# Side-chain replacements in a nanobody against a YCII-related protein

The target, a YCII-related domain-containing protein from Devosia sp.: MRWIAIFTNKVNTQKLREAHLQAHLEYFSAQTKITLAGSTTPHGSSASNGGVWVIKDASYEEALKICEDDPFFIAGLRQRIDLFEYKVAPKFENAV

The starting nanobody: EVKLVESGGGLVQPGGSLRLSCAASGSLSSFSNIGWYRQTPGKQRDLVADINIKGGIYYGDSVKGRFTISRDNTKNTVYLQMNSLKPEDTAVYYCYGHLRGGGDYWGQGTQVTVSS

Predicted complex (target, then binder):
């Protein structure tokens, strides 16, 4: 099963994010089931407000645990984790 | 059915203390985040403090050092200890919870008034 995880950060957490960024990068780089990872920034803003992961070959509970073990989540950066089953158009199956 | 019920609001003098409680209808382990927002008339709700399922705690800048969030898993209750209260803390305080994997729930709100 493929999942998309949409992360929303708490407001005014730039310093918290900077403090945990190294651990976050090391964590998701070690996750073989994460096939896409990136940060989001609202139009007109200089600060990240969250991120998106695509997770392959996982149950719902496994995908949720991958998200919750993230140093960013553990540190309290994430306001929300929205986890959806994600179906990819055939052309893009190998991209994510 | 998920329900969040606030209690402990009221009238208090500046410099005083107040403790808010948020009782959840089920296990606190169902929430990835649970905590408190507040709203003054004409403004949007502001995040005051929350605690996540891994024990991570966040405080808004205006309340750091004065407010303390905690939880009691045996009572399925989250607390907000508010010390050194100021008139600026006057607001409706809402319990807020985000369920693991999605879904947002709000309590009815409890009024806190810091009277000068």
């Amino acid at each position: 099963m493929r999942w998309i995880a949409i992360f929303t950060n708490k407001v005014n957490t730039q310093k918290l994010r900077e403090a945990h960024l190294q651990a976050h990068l090391e964590y998701f780089s070690a996750q073989t089931k994460i096939t896409l990872a990136g940060s989001t920034t609202p139009h007109g803003s200089s600060a990240s407000n969250g991120g998106v992961w695509v997770i392959k070959d996982a149950s719902y509970e496994e995908a949720l645990k991958i998200c919750e073990d993230d140093p960013f989540f553990i540190a309290g950066l994430r306001q929300r984790i929205d986890l959806f089953e994600y179906k990819v158009a055939p052309k893009f199956e190998n991209a994510v | 059915e998920v329900k969040l019920v606030e209690s402990g609001g009221g009238l208090v003098q500046p410099g005083g203390s107040l403790r808010l409680s948020c009782a959840a209808s089920g296990s606190l382990s169902s929430f990835s985040n649970i905590g408190w927002y507040r709203q003054t008339p004409g403004k949007q709700r502001d995040l005051v403090a929350d605690i996540n399922i891994k024990g991570g705690i966040y405080y808004g800048d205006s309340v750091k050092g004065r407010f303390t969030i905690s939880r009691d898993n045996t009572k399925n209750t989250v607390y907000l200890q508010m010390n050194s209260l100021k008139p600026e803390d006057t607001a409706v305080y809402y319990c807020y919870g985000h369920l693991r994997g999605g879904g947002d729930y709000w309590g009815q709100g409890t009024q806190v008034t810091v009277s000068s």

The site combines a helical patch of the target (Glu68, Asp69, Phe73, Ile74), a strand (Gln79 to Leu83) and a loop bearing Lys10. The binder's CDR1 and CDR2 gather around Phe73, its CDR3 meets the strand, and its Asp50 pairs with Lys10. Numbering is sequential along each chain, with no antibody scheme.

All structures and binding effects described here are computed, not measured. Each round modifies the baseline, the best design so far, which changes only when a variant surpasses it.

## Round 1: N52R + I53V

With N52R + I53V in place, the binder is predicted to underperform the baseline by far. In CDR2, Asn52 and Ile53 both rest against target Phe73, and Asn52 hydrogen-bonds to its backbone. The variant cannot be placed reliably. A long arginine may crowd this spot, or the shorter valine may leave a gap.

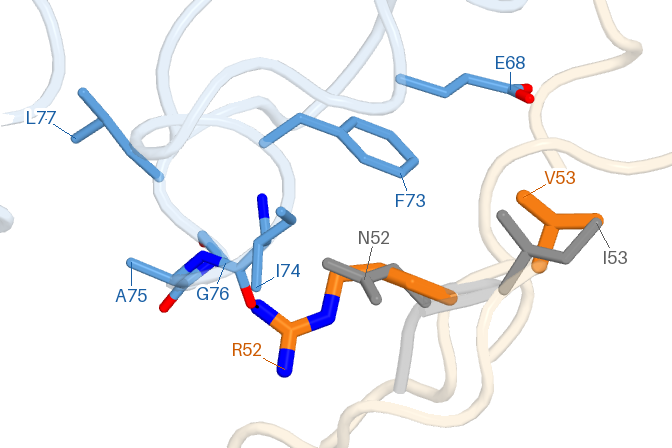
N52R + I53V near target Phe73 and Ile74, with old side chains gray, new ones orange and target residues blue. Dashes in these pictures mark polar contacts in a single prediction; the text follows the consensus of the predictions, so the two can differ.

## Round 2: G102V

G102V weakens predicted binding. Gly102 in CDR3 grazes target Ile81 and Asp82, whereas valine keeps no consistent contact. A β-branched side chain may restrict the loop's backbone while offering nothing in return.

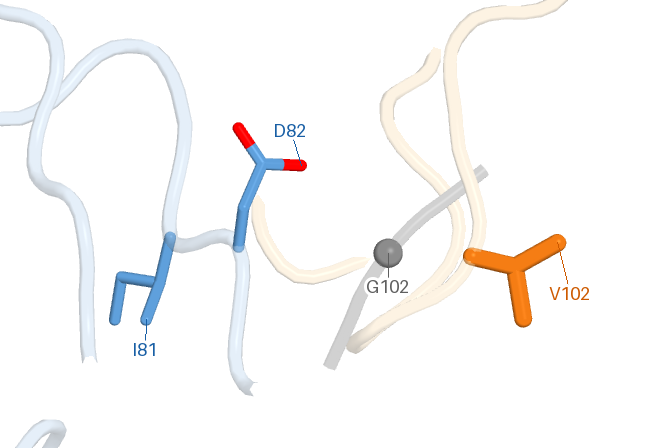
G102V beside target Ile81 and Asp82.

## Round 3: S32T + N33S + N52G

It seems that S32T + N33S + N52G, placed in the baseline, is highly unfavorable to predicted binding. The binder's Ser32 and Asn52 touch target Phe73, while Asn33 hydrogen-bonds to the backbone of target Arg78 and Gln79. No dependable binding mode emerges, plausibly because two hydrogen-bonding amides disappear together.

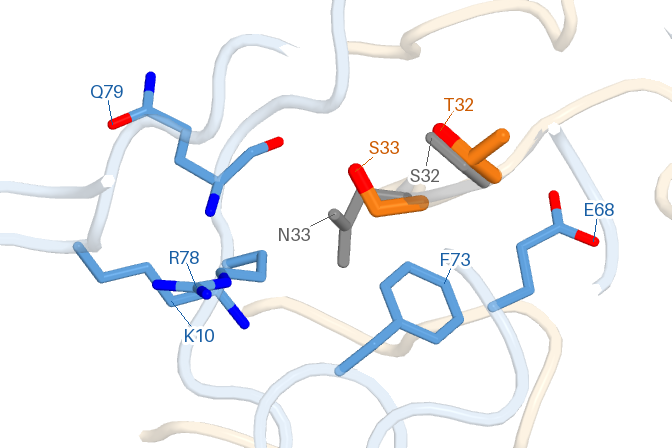
S32T and N33S, overlaid on the baseline pose, near target Phe73, Arg78 and Gln79.

## Round 4: K54L + I57L

K54L + I57L is strongly unfavorable for predicted binding. In CDR2, Lys54 lies against target Glu68, Phe73 and Ile74 and forms a salt bridge with Asp69; Ile57 has no lasting contact. The variant's position is uncertain, but leucine cannot pair with an aspartate, making the lost charge the likelier cause.

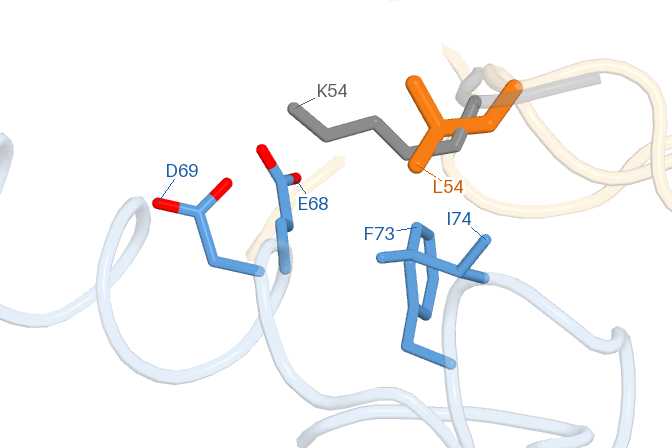
K54L among target Glu68, Asp69, Phe73 and Ile74.

## Round 5: K54H

Assuming the binder acquires K54H, the complex is expected to be less stable. Histidine still touches target Phe73 and Ile74 and hydrogen-bonds to the backbone of Glu68, but the Asp69 salt bridge is gone. Binder Asn52 gains a bond to the target's Ile74 backbone, while CDR3 loses backbone bonds to target Tyr60 and Leu83. This single replacement suggests that a shorter, mostly neutral ring cannot stand in for lysine's reach and charge.

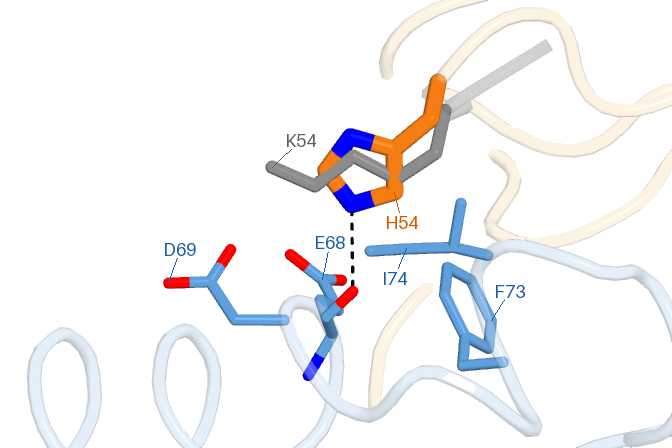
K54H with target Glu68, Asp69, Phe73 and Ile74.

## Round 6: Y58V

With Y58V in place, the binder is predicted to outperform the baseline, and it becomes the new one. Tyr58 in CDR2 contacts target Lys10 and Thr13 and hydrogen-bonds to the Val11 backbone; valine instead sits against Lys10 and Gly76. Binder Asp50 now also packs against Lys10, and binder Tyr96 engages target Gln79, although Gly101 loses its backbone bond to target Leu83. Binder Lys54 is also no longer near the like-charged target Lys65. The gain may reflect this resettling more than valine's own contacts.

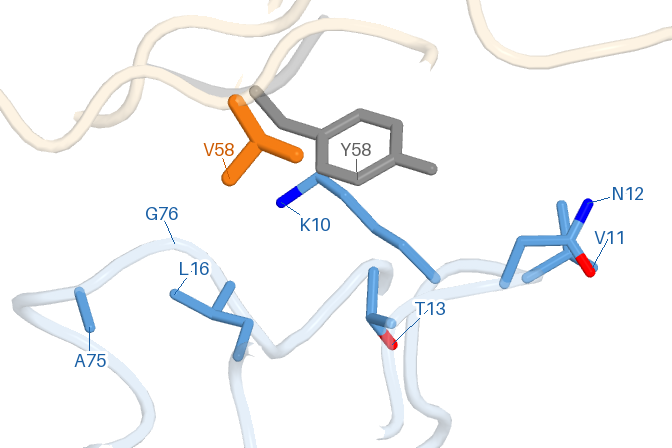
Y58V near target Lys10, Val11, Thr13 and Gly76.

## Round 7: K54M + V58N

K54M + V58N sharply weakens predicted binding, and no credible pose is found. Methionine approaches the length of binder Lys54 but cannot form its salt bridge with target Asp69. Asparagine puts a polar group where Val58 meets target Lys10 and Gly76. Either could be responsible.

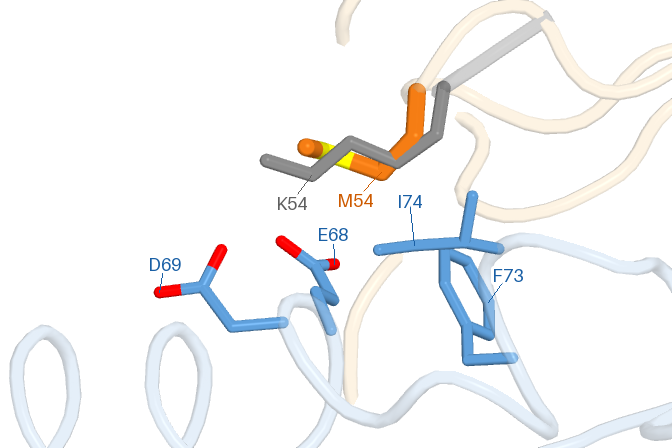
K54M beside target Glu68, Asp69, Phe73 and Ile74.

## Round 8: G56A + R100L + D104E

It seems that G56A + R100L + D104E is unfavorable to predicted binding. Arg100 in CDR3 forms a salt bridge with target Glu68, leans on Leu64 and bonds to Tyr60 through its backbone; leucine only skims all three. Binder Ala56 gains packing on target Ala75, and Glu104 preserves the salt bridge from Asp104 to target Arg80. Losing the arginine is thus the most plausible cause, though binder Asn52 also loses its packing against target Phe73.

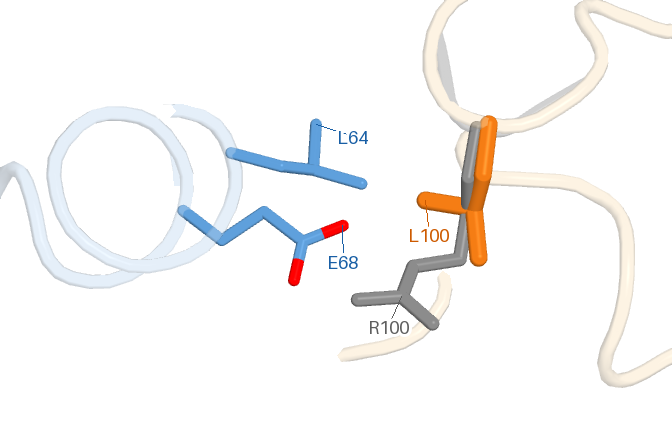
R100L next to target Leu64 and Glu68.

## Round 9: Y96W + R100I + G101Y

Y96W + R100I + G101Y is very unfavorable for predicted binding, leaving the pose unresolved. In the baseline's CDR3, Tyr96 contacts target Gln79, Arg100 pairs with target Glu68, and Gly101 brushes target Tyr60, Leu64 and Ile81. Isoleucine removes the charge and tyrosine may overfill the glycine's space, but the three effects cannot be separated.

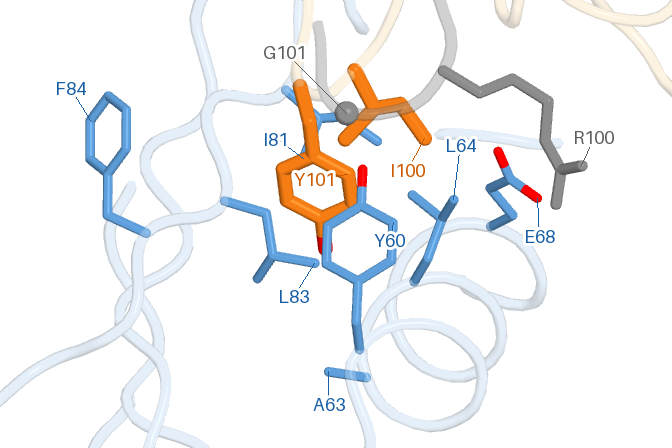
R100I and G101Y, overlaid on the baseline pose, near target Tyr60, Leu64, Glu68 and Ile81.

## Round 10: K54R + Y96I + D104Y

Assuming the binder acquires K54R + Y96I + D104Y, the modelled complex is less stable. The binder adopts a different pose, with Arg54 making no steady contact. Ile96 meets target Ile74, where Tyr96 met Gln79, and Tyr104 contacts target Asp69 and Ile74, where Asp104 paired with Arg80. This shift prevents a fair comparison of arginine with lysine at position 54.

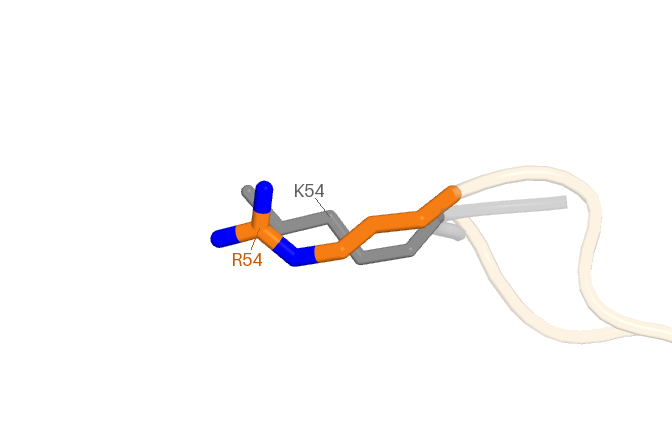
K54R, with the baseline binder overlaid on the variant's pose and no target residue near enough to draw.

## Round 11: N33S + D104G

With N33S + D104G in place, the binder is predicted to fall far below the baseline, and its placement is unreliable. Serine may be too short to reproduce the bond from Asn33 to the target's Gln79 backbone, and glycine cannot pair with target Arg80 as Asp104 does. Two polar links to the same strand are probably lost at once.

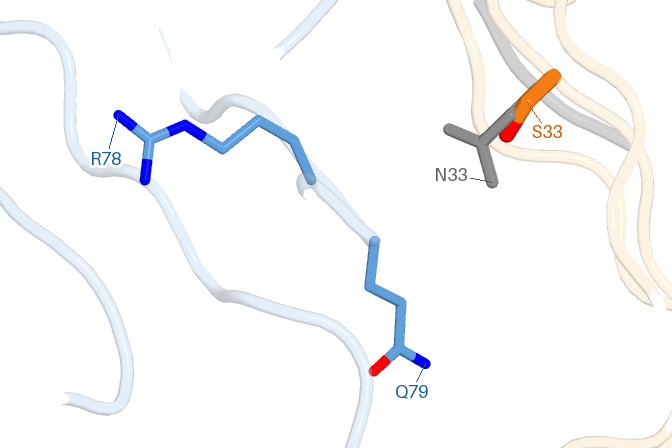
N33S, overlaid on the baseline pose, by target Arg78 and Gln79.

## Round 12: G102S + G103R

G102S + G103R improves predicted binding, and both replacements enter the baseline. In CDR3, Ser102 hydrogen-bonds through its backbone to target Arg80, where glycine only grazed Ile81 and Asp82. Arg103 lightly touches Arg80 from a position that had no steady contact. Binder Gly101 regains its backbone bond to target Leu83, while Asn33 loses its bond to target Gln79. The benefit may lie in loop shape, since the new contacts of note use the backbone.

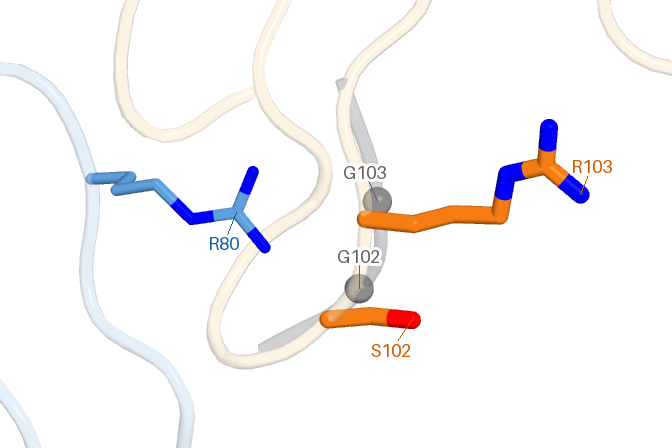
G102S + G103R beside target Arg80.

## Round 13: S32Y + V58L

It seems that S32Y + V58L is severely unfavorable to predicted binding, with no trustworthy pose. Tyrosine may be too bulky where binder Ser32 touches target Phe73. Leucine may also fit differently from Val58 against target Lys10 and Gly76, but size alone is a poor explanation there, since the starting design accommodates tyrosine.

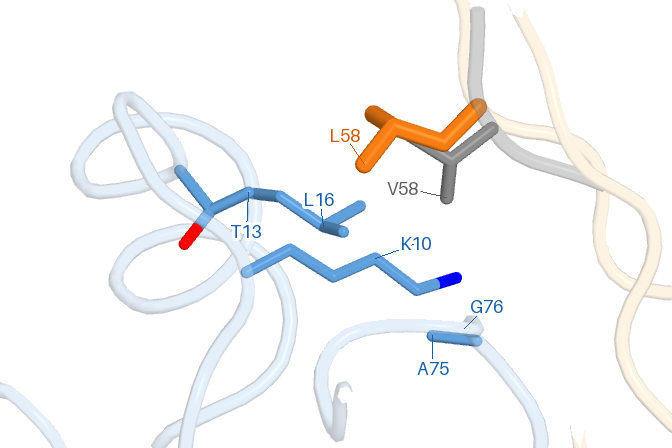
V58L near target Lys10, Thr13, Leu16 and Gly76.

## Round 14: G56V + V58F

G56V + V58F is favorable for predicted binding and is carried forward. Binder Phe58 gives up valine's contact with target Gly76 but spans Lys10, Thr13 and Leu16. Val56 skims target Ile74, Ala75 and Gly76, little more than glycine did, and binder Asp50 loses its packing against Lys10. The ring's broader nonpolar contact is the likelier source of the gain, though neither replacement is tested alone.

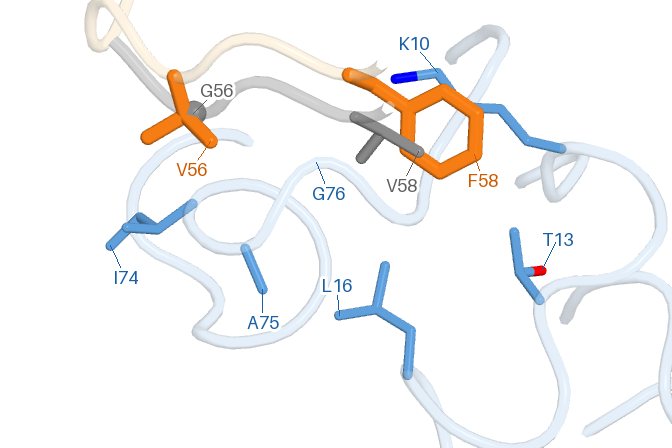
G56V + V58F with target Lys10, Thr13, Leu16, Ile74 and Ala75.

## Round 15: Y96W + H98V + S102G

Assuming the binder acquires Y96W + H98V + S102G, the complex is expected to be more stable, so this variant becomes the baseline. Trp96 packs against target Gln79 in place of tyrosine's hydrogen bond. Val98 keeps histidine's contact with target Arg80 but drops its bond to the Ile81 backbone. The restored Gly102 now bonds to that backbone, replacing serine's bond to Arg80, and binder Asp104 adds packing against Arg80. CDR3 appears to fit the strand better, and the result suggests that Trp96 alone does not explain round 9.

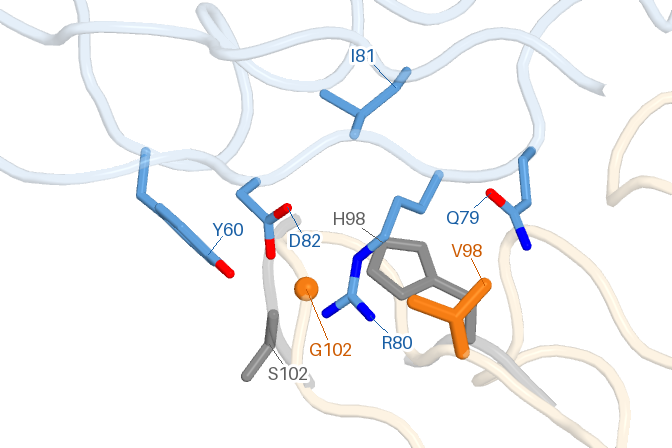
H98V and S102G along target Gln79, Arg80, Ile81 and Asp82.

## Round 16: N33D + G101Y

With N33D + G101Y in place, the binder is predicted to underperform the baseline greatly, and no convincing pose remains. Aspartate lacks the amide donor with which Asn33 can bond to the target's Arg78 backbone. Tyrosine may disturb the backbone pairing of Gly101 with target Leu83. Either explanation could hold.

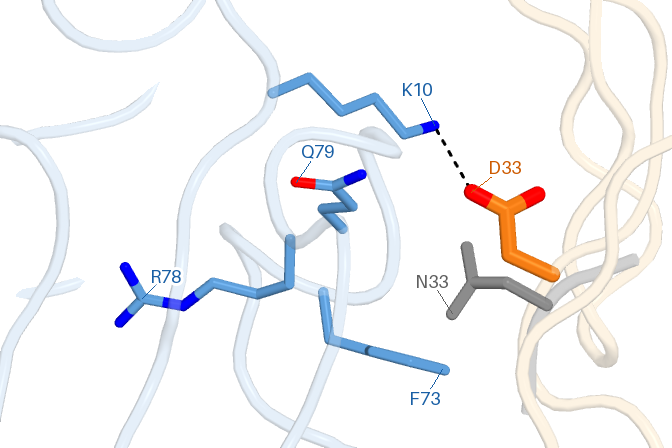
N33D near target Lys10, Phe73, Arg78 and Gln79.

## The resulting design

The best design comes from round 15 and carries G56V + Y58F + Y96W + H98V + G103R relative to the start. Its predicted binding is far better, and its interface is modelled with confidence.

Its sequence: EVKLVESGGGLVQPGGSLRLSCAASGSLSSFSNIGWYRQTPGKQRDLVADINIKGVIFYGDSVKGRFTISRDNTKNTVYLQMNSLKPEDTAVYYCWGVLRGGRDYWGQGTQVTVSS

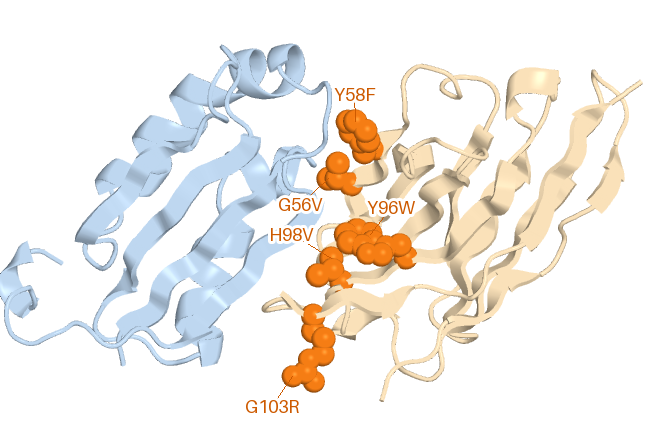
The final complex, with the target pale blue, the binder pale orange and side chains that differ from the start as orange spheres.

## What the target wants from a binder

The predictions favor long, positive side chains facing the target's acidic residues: binder Lys54 toward Asp69, and Arg100 toward Glu61 and Glu68. Conversely, binder Asp50 and Asp104 answer target Lys10 and Arg80. Around target Phe73, they favor retaining the binder's Ser32, Asn52 and Ile53, with Asn33 bonding to the nearby Arg78 backbone.

Nonpolar packing is favored at binder position 58, where phenylalanine reaches target Lys10, Thr13 and Leu16, and at Trp96 and Val98, against target Gln79 and Arg80. Binder Gly101 and Gly102 pair with the target strand through their backbones.

The predictions argue against replacing Lys54 or Arg100 with uncharged residues, altering the asparagines at 33 and 52, and placing tyrosine at 32 or 101 or valine at 102. Only Y58V, K54H and G102V are tested singly, so the other preferences rest on combined replacements and modelled contacts.